# Shaping a nanobody against a DRBM domain-containing protein

The target is a DRBM domain-containing protein from fabids.

Target sequence: MTSFLCLLPQVLFNVKHVSQSNIVELDGACYDNNWILPTYRVSPSDGGFQADVTVKGMEFECSSVGGLCSNPREARESAAAQVLAKLRSMAGQA

Starting nanobody, numbered sequentially along its chain: QVQLQESGGGLVQAGGSLRLSCAASGSISIFSPYGWYRQAPGKEREFVAGIMFLGSTDYADSVKGRFTISRDNAKNTVYLQMNSLKPEDTAVYYCAVRTGGGGPPPLSLASAYNYWGQGTQVTVSS

Modelled complex:
């Protein structure tokens, strides 16, 4: 005796909604391309946290600094977003 | 969901050329490596060529020097330029992609590709 159908149409609609994480996306990109996994450094700054991140491959190195954030994980997410933007820009150049 | 659509297959005489295209759509990462595979009737699917995000490539020995894989990241499209075609190149050609941490190298590892196209027929007559 299962109420599965009553929950599936509405309540479970958002189960497929997955939070985007720049850290996870950057790890996946590195893994898929056989790059060294990202190296983060988080520093206290002006009452918050700021991170830098470096990605290295065989023939390149790319790094970025993120914004000032309230905690270390948000700082790492911000830095990952910046390096992902740089990587996308590199791929778009002819 | 990711969808891959191959095009550009057809009938060509030995010594001729074809260019295959693979258009990717859906939740695709620009960082994803792509591969081309082929399968002839009665044979196992085999690796043809692969390409990483920043252009590093790999080829099966049987196609080196004749086939070239390339990508246009702005269009989410991968190409296979096939020159000096031989009857033994006759097969259905499949495009595949590794996305969302689909797997590590090598590019010839078929199990690392998590999405596949429906295929396009290439027939090389003598």
């Amino acid at each position: 005796m299962t109420s599965f159908l009553c929950l599936l149409p509405q309540v479970l609609f958002n189960v497929k909604h997955v939070s985007q994480s720049n850290i996870v996306e950057l790890d996946g990109a590195c893994y898929d391309n056989n790059w060294i996994l990202p190296t983060y450094r988080v520093s206290p700054s002006d009452g918050g946290f700021q991170a830098d991140v470096t990605v290295k491959g065989m023939e390149f190195e790319c790094s970025s600094v993120g914004g000032l954030c309230s905690n270390p994980r948000e700082a790492r997410e911000s830095a990952a977003a910046q390096v992902l933007a740089k990587l996308r820009s590199m791929a778009g150049q002819a | 969901q990711v969808q891959l659509q191959e095009s550009g297959g057809g009938l060509v005489q030995a010594g001729g050329s074809l260019r295959l295209s693979c258009a990717a759509s859906g939740s695709i990462s620009i960082f994803s490596p792509y591969g081309w595979y082929r399968q002839a009737p009665g044979k196992e699917r085999e690796f043809v060529a692969g390409i990483m995000f920043l252009g590093s490539t790999d080829y099966a020995d049987s196609v080196k020097g004749r086939f070239t894989i390339s990508r246009d990241n702005a269009k989410n499209t991968v190409y296979l330029q096939m020159n000096s075609l031989k009857p033994e190149d006759t097969a259905v050609y499949y495009c595949a992609v590794r996305t969302g941490g689909g797997g590590p190298p090598p590019l010839s590892l078929a199990s690392a590709y998590n999405y596949w196209g429906q295929g396009t027929q290439v027939t090389v007559s003598s």

Every structure and every effect on binding described here comes from computation, not experiment.

## CDR3 beside target Tyr31 and Asp32

The first mutant combines Gly102Pro and Pro104Asn. In the starting nanobody, Gly102 makes a backbone hydrogen bond to target Asp32, and Pro104 rests against target Tyr31. Bearing these substitutions, the binder is predicted to bind less strongly. No reliable pose emerges, perhaps because proline restricts the backbone and cannot donate a hydrogen bond. The starting design remains the parent, the best design so far, which is replaced only when a mutant improves on it.

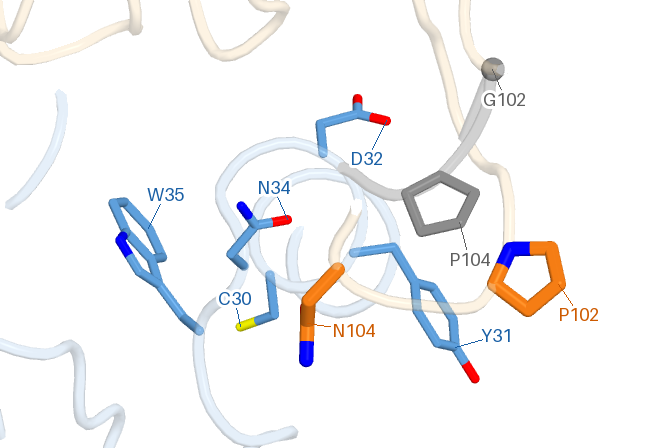
Gly102Pro and Pro104Asn near target Tyr31, Asp32 and Asn34, with old side chains gray, new ones orange and target residues blue. Only one of the repeated predictions is pictured each time, with dashes for its possible hydrogen bonds; the discussion ignores those that don't recur across predictions.

Gly103Asp and Pro104Asp replace a glycine that grazes target Tyr31 and Asp32 and the proline against Tyr31. Next to the parent, this mutant is expected to bind worse. Its placement is uncertain, but the added carboxylates may be repelled by Asp32.

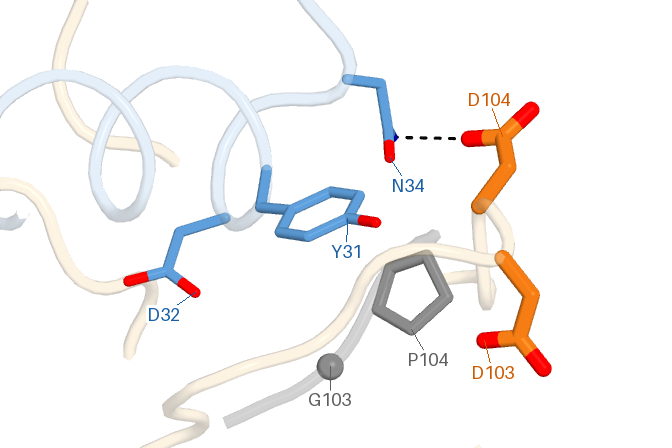
Gly103Asp and Pro104Asp beside target Tyr31, Asp32 and Asn34.

## CDR2 around target Trp35

Phe53Val shrinks a residue whose ring contacts target Trp35, Leu87 and Ala91 and whose backbone hydrogen-bonds to Asn33. Versus the parent, this mutant is probably the stronger binder in the model. Val53 keeps the hydrogen bond and nestles against Asn33 and Trp35, while binder Leu54 now reaches Ala91. The smaller side chain may let the loop settle more closely. This mutant becomes the parent.

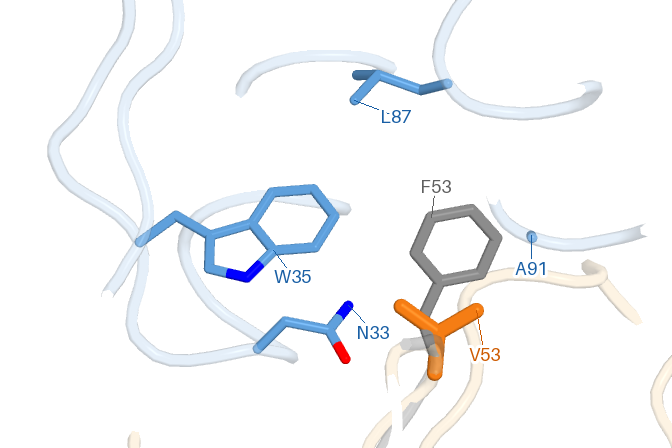
Phe53Val among target Asn33, Trp35, Leu87 and Ala91.

Val53Ile adds a carbon to the side chain lying against target Asn33 and Trp35. The mutation is predicted to impair binding. Isoleucine retains the backbone bond and the Trp35 contact but trades packing against Asn33 for Ala91, suggesting that valine's fit beside Asn33 matters more than extra reach.

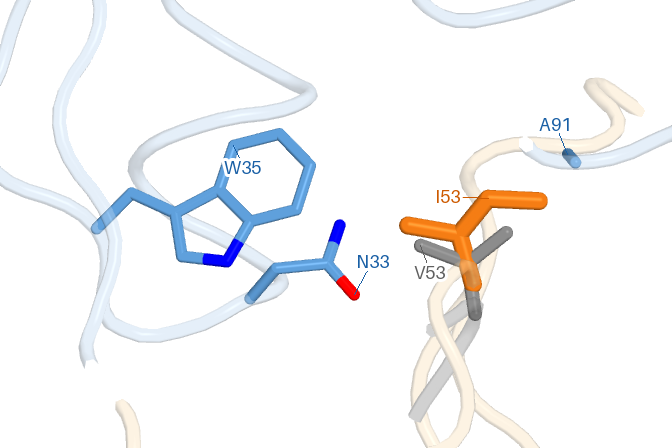
Val53Ile with target Asn33, Trp35 and Ala91.

Leu54Trp enlarges the residue in the hydrophobic patch formed by target Trp35, Phe60, Met90 and Ala91, while Gly101Leu alters a CDR3 residue whose backbone bonds to target Asp32. With both substitutions, the binder is expected to hold the target less tightly. There is no dependable pose to show whether the bulky indole or the loss of glycine is responsible.

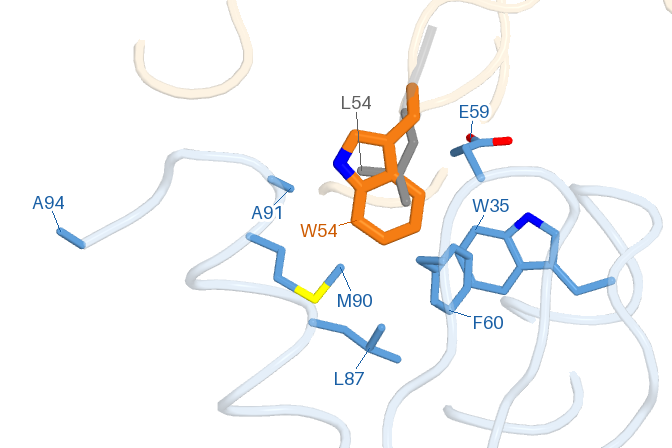
Leu54Trp near target Trp35, Phe60, Met90 and Ala91.

Val53Leu and Gly101Asn change the valine against target Asn33 and Trp35 and the glycine bonded to Asp32. Compared with the parent, the mutant binds worse in the calculation. It cannot be placed reliably, although leucine, like isoleucine, may be too large here.

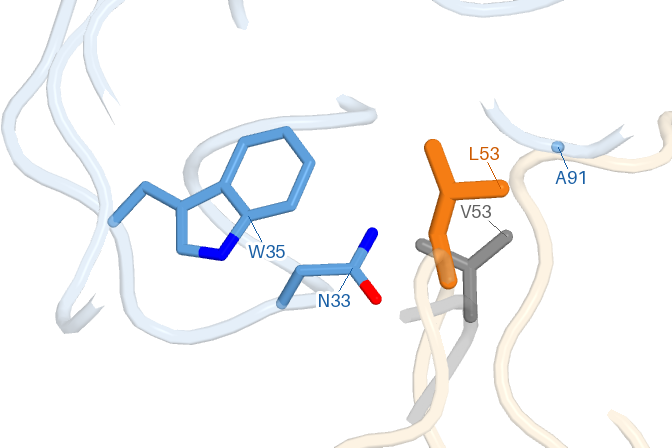
Val53Leu beside target Asn33, Trp35 and Ala91.

## CDR1 against the target helices

Phe31Asp is paired with Gly101Asp. Binder Phe31 lies against the target's helical residues Ala29, Leu84, Leu87 and Arg88, with a backbone hydrogen bond to Asn33; Gly101 bonds to target Asp32. This mutant is predicted to be a far weaker binder than the parent. Its pose is unresolved, but burying one carboxylate among leucines and bringing another near Asp32 would both plausibly be costly.

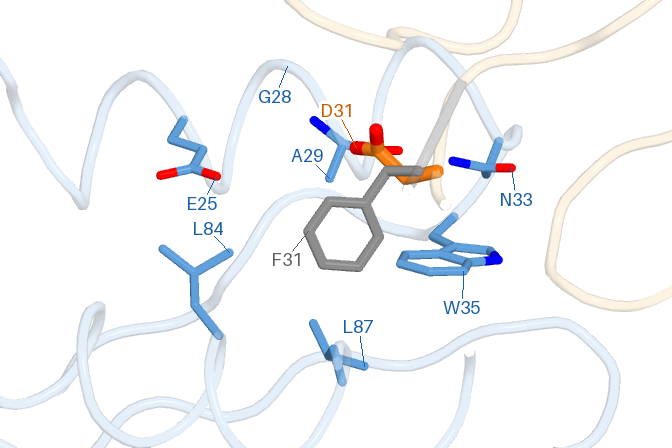
Phe31Asp, laid onto the parent's pose, near target Ala29, Asn33, Leu84 and Leu87.

Phe31Ile and Met52Gln replace that helix-bound ring and a CDR2 methionine touching target Asn33. Together they greatly impair predicted binding. No clear arrangement is found. Branched isoleucine may fill the ring's space poorly, though the more polar glutamine could also contribute.

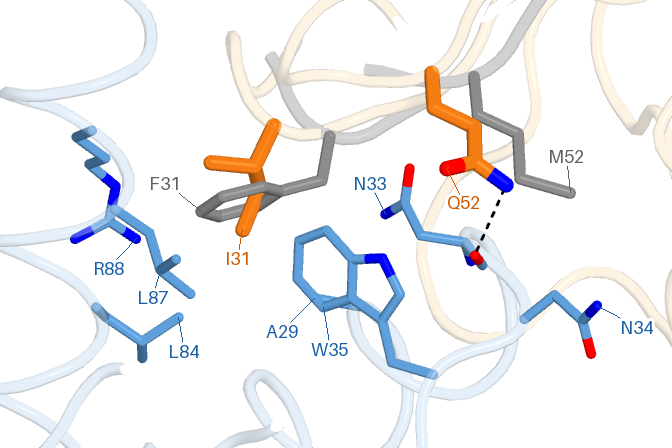
Phe31Ile and Met52Gln with target Ala29, Asn33, Leu84, Leu87 and Arg88.

Phe31Leu and Gly101Phe remove the ring from the target helices and add one at the glycine bonded to target Asp32. Carrying this pair, the binder is computed to bind less strongly. Without a trustworthy pose, a shortfall in hydrophobic packing cannot be separated from a disturbed CDR3.

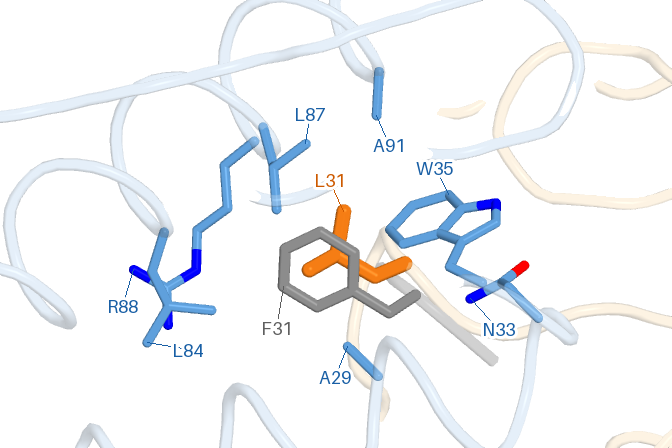
Phe31Leu among target Ala29, Leu84, Leu87 and Arg88.

Phe31Tyr adds a hydroxyl to the ring against target Leu84 and Leu87, and Arg98Lys changes a CDR3 residue that only brushes target Asp32. Next to the parent, the mutant is predicted to bind far worse. It has no convincing pose. The hydroxyl may be hard to bury, but the lysine's share is unknown.

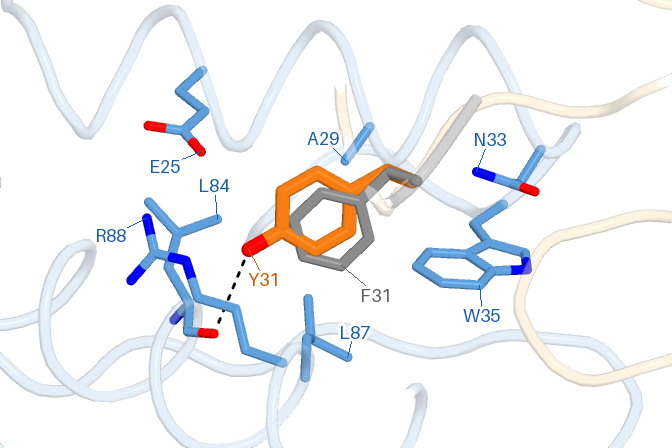
Phe31Tyr near target Glu25, Ala29, Leu84 and Leu87.

## The hydrophobic surface and its polar edge

Leu54Ser, made alone, puts a small polar group in place of the leucine contacting target Trp35, Phe60, Met90 and Ala91. Against the parent, it is expected to be much the weaker binder. The complex is no longer well defined, which suggests that covering this patch with a nonpolar side chain helps anchor the nanobody.

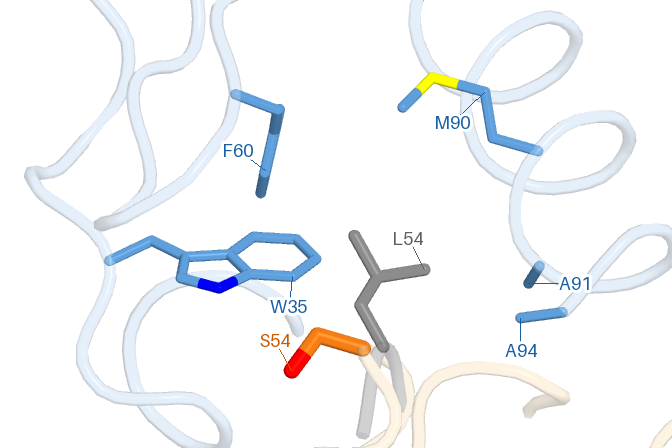
Leu54Ser facing target Trp35, Phe60, Met90 and Ala91.

Leu54Val shortens the same leucine, while Gly102Phe replaces a glycine that in this parent only skims target Asp32. The pair is modelled to impair binding. Val54 keeps target Trp35 and Phe60 but loses Met90 and Ala91, and Phe102 merely grazes Tyr31 and Asp32. Binder Ile30 gains contact with target Arg88, and Gly100 and Gly103 form backbone bonds to target Asp32 and Tyr31, respectively. These gains apparently do not offset the partly uncovered patch.

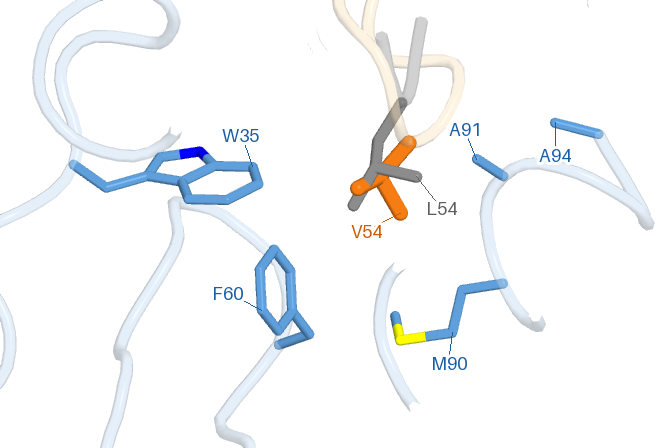
Leu54Val with target Trp35, Phe60, Met90 and Ala91.

Phe31Gln and Gly103Tyr exchange the ring on the target helices and a glycine lightly touching target Tyr31 and Asp32. So substituted, the binder is predicted to bind far less strongly. Its position is uncertain, but the result fits a need for a nonpolar ring at position 31.

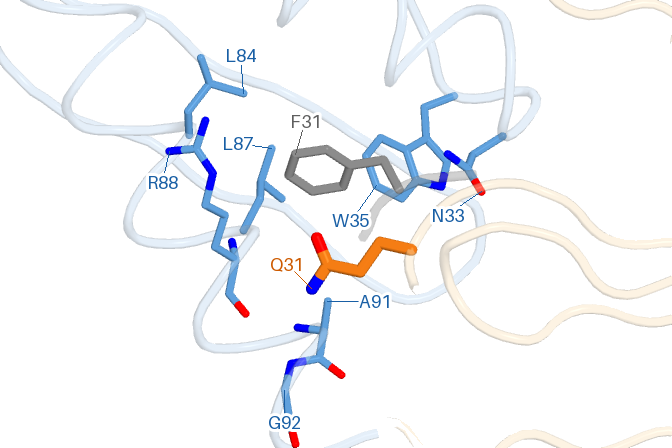
Phe31Gln, overlaid on the parent's pose, near target Trp35, Leu84, Leu87 and Arg88.

Met52Leu alters the side chain against target Asn33, and Gly100Arg replaces a glycine in marginal contact with target Asp32. Relative to the parent, this mutant is computed to bind better. Leu52 still lies against Asn33 and Arg100 finds no consistent partner, so the contacts do not explain the gain. Both mutations pass into the new parent.

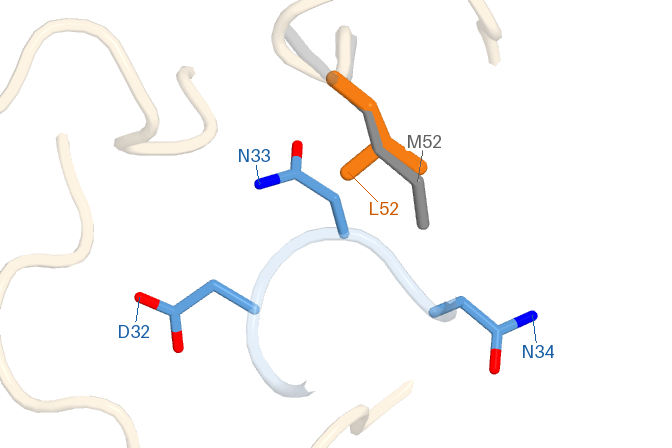
Met52Leu beside target Asp32, Asn33 and Asn34.

Gly102Phe and Gly103Phe put rings on adjacent glycines that each brush target Tyr31 and Asp32. By prediction, this mutant is probably a weaker binder than its parent. Both rings only graze Tyr31, although binder Arg98 gains a hydrogen bond to the Asp32 backbone. The loop may be giving up glycine's conformational freedom for little packing.

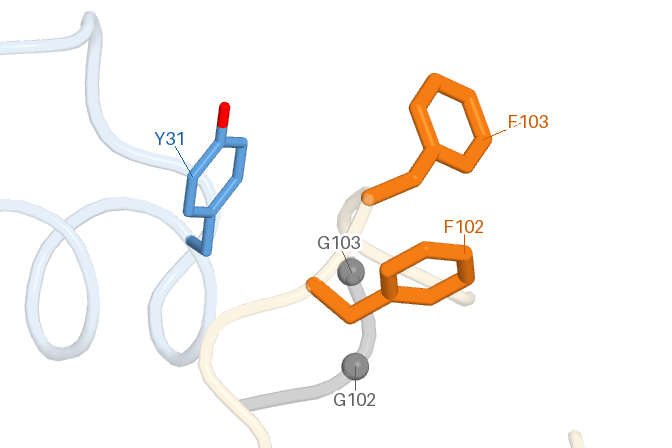
Gly102Phe and Gly103Phe next to target Tyr31.

## The loops facing target Leu87 and Ala91

Val53Phe restores the original ring at the valine touching target Asn33 and Trp35, and Gly102Ser changes a glycine skimming Tyr31 and Asp32. The combination is expected to impair binding greatly. Phe53 again reaches target Leu87 and Ala91 but stops packing against Asn33, while Ser102 remains peripheral. This agrees with the earlier preference for valine, though serine's effect is not isolated.

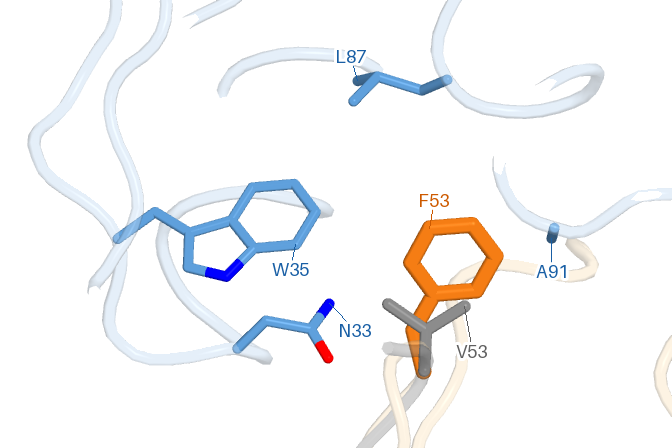
Val53Phe among target Asn33, Trp35, Leu87 and Ala91.

Leu54Tyr and Gly101Lys replace the leucine on the target's hydrophobic patch and the glycine bonded to target Asp32. Bearing both, the binder is modelled to bind much less strongly. Tyr54 keeps the patch contacts and hydrogen-bonds to the backbone of target Leu87, and binder Arg98 bonds to that of Asp32. Lys101 touches target Gly28 but loses its own bond to Asp32. That loss, or the cost of stripping water from the tyrosine hydroxyl, may outweigh the new bonds.

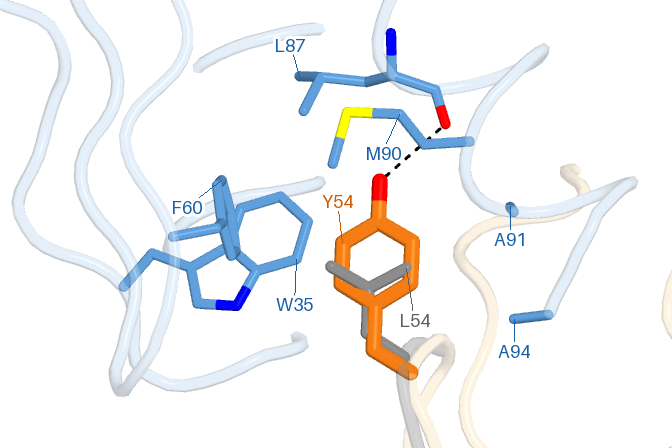
Leu54Tyr with target Trp35, Phe60, Leu87, Met90 and Ala91.

Phe31Leu and Val53Tyr change the ring on the target helices and the valine against target Asn33 and Trp35. Beside the parent, this mutant is predicted to bind far worse. Leu31 no longer reaches target Leu84. Tyr53 hydrogen-bonds to the backbones of target Leu87, Arg88 and Ala91 but gives up packing against Asn33. Although some contacts form elsewhere, binder Ile30 and framework Asn73 both lose Ala91, suggesting that the large tyrosine displaces its neighbours.

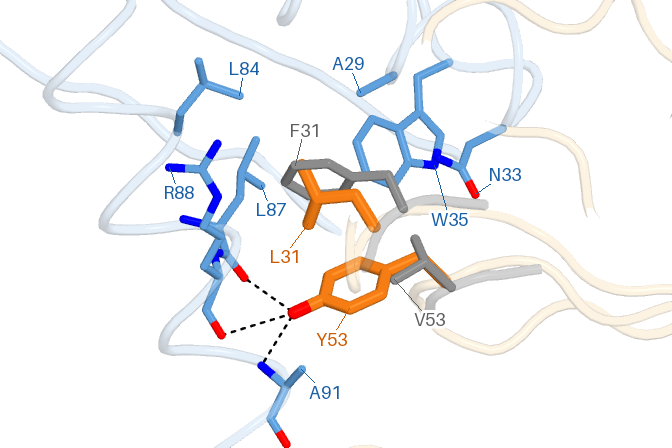
Phe31Leu and Val53Tyr near target Asn33, Trp35, Leu84, Leu87 and Ala91.

Leu54Phe and Gly102Phe replace the leucine against target Trp35, Phe60, Met90 and Ala91 and a glycine grazing Tyr31 and Asp32. Versus the parent, this mutant is predicted to be the stronger binder. Phe54 keeps the whole patch and adds target Leu87, whereas Phe102 makes no lasting contact. In CDR3, Arg98 forms a salt bridge with target Asp32, Arg100 meets target Gly28, and Pro105 takes over from Pro104 against target Tyr31. Fuller nonpolar coverage and a rearranged CDR3 may both contribute, and both mutations are kept.

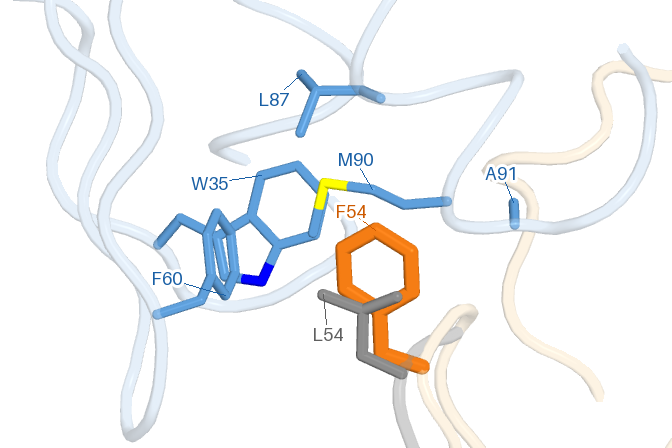
Leu54Phe against target Trp35, Phe60, Leu87, Met90 and Ala91.

## The interface as a whole

The best design carries Met52Leu, Phe53Val, Leu54Phe, Gly100Arg and Gly102Phe, and its predicted binding is far better than that of the starting nanobody.

Final sequence: QVQLQESGGGLVQAGGSLRLSCAASGSISIFSPYGWYRQAPGKEREFVAGILVFGSTDYADSVKGRFTISRDNAKNTVYLQMNSLKPEDTAVYYCAVRTRGFGPPPLSLASAYNYWGQGTQVTVSS

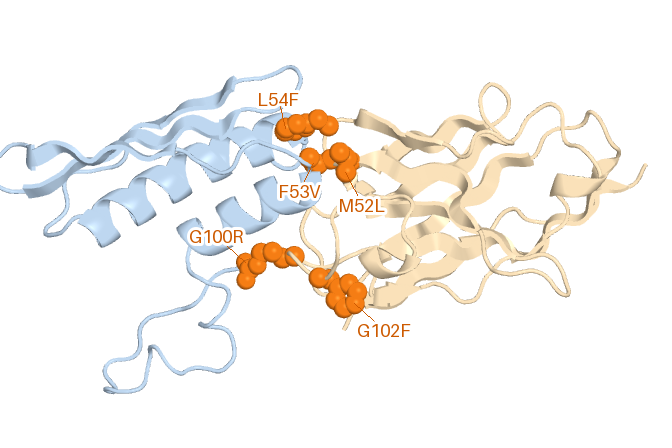
The final complex, with the target pale blue, the binder pale orange and side chains that differ from the start as orange spheres.

The predictions favor a binder with closely fitted hydrophobic side chains at positions 31, 53 and 54. Phe31 suits the helical surface around target Ala29, Leu84 and Leu87; every mutant replacing it fares worse, although each carries a second mutation. Position 53 does best with compact valine against target Asn33 and Trp35. Position 54 favors leucine or, in the best design, phenylalanine over target Trp35, Phe60 and Met90. Serine there is strongly disfavored, and valine, tyrosine and tryptophan appear only in double mutants predicted to bind more weakly.

At the polar edge, the favored binder sets Leu52 against target Asn33, Arg98 and the Gly101 backbone against target Asp32, and Gly103 and Pro105 against target Tyr31. The paired mutations suggest keeping glycine at 101 and 103 and avoiding acidic residues near Asp32, whereas positions 100 and 102 can accept large side chains. On the hydrophobic surface, the predictions favor a nonpolar group of suitable size over a polar one that offers extra hydrogen bonds.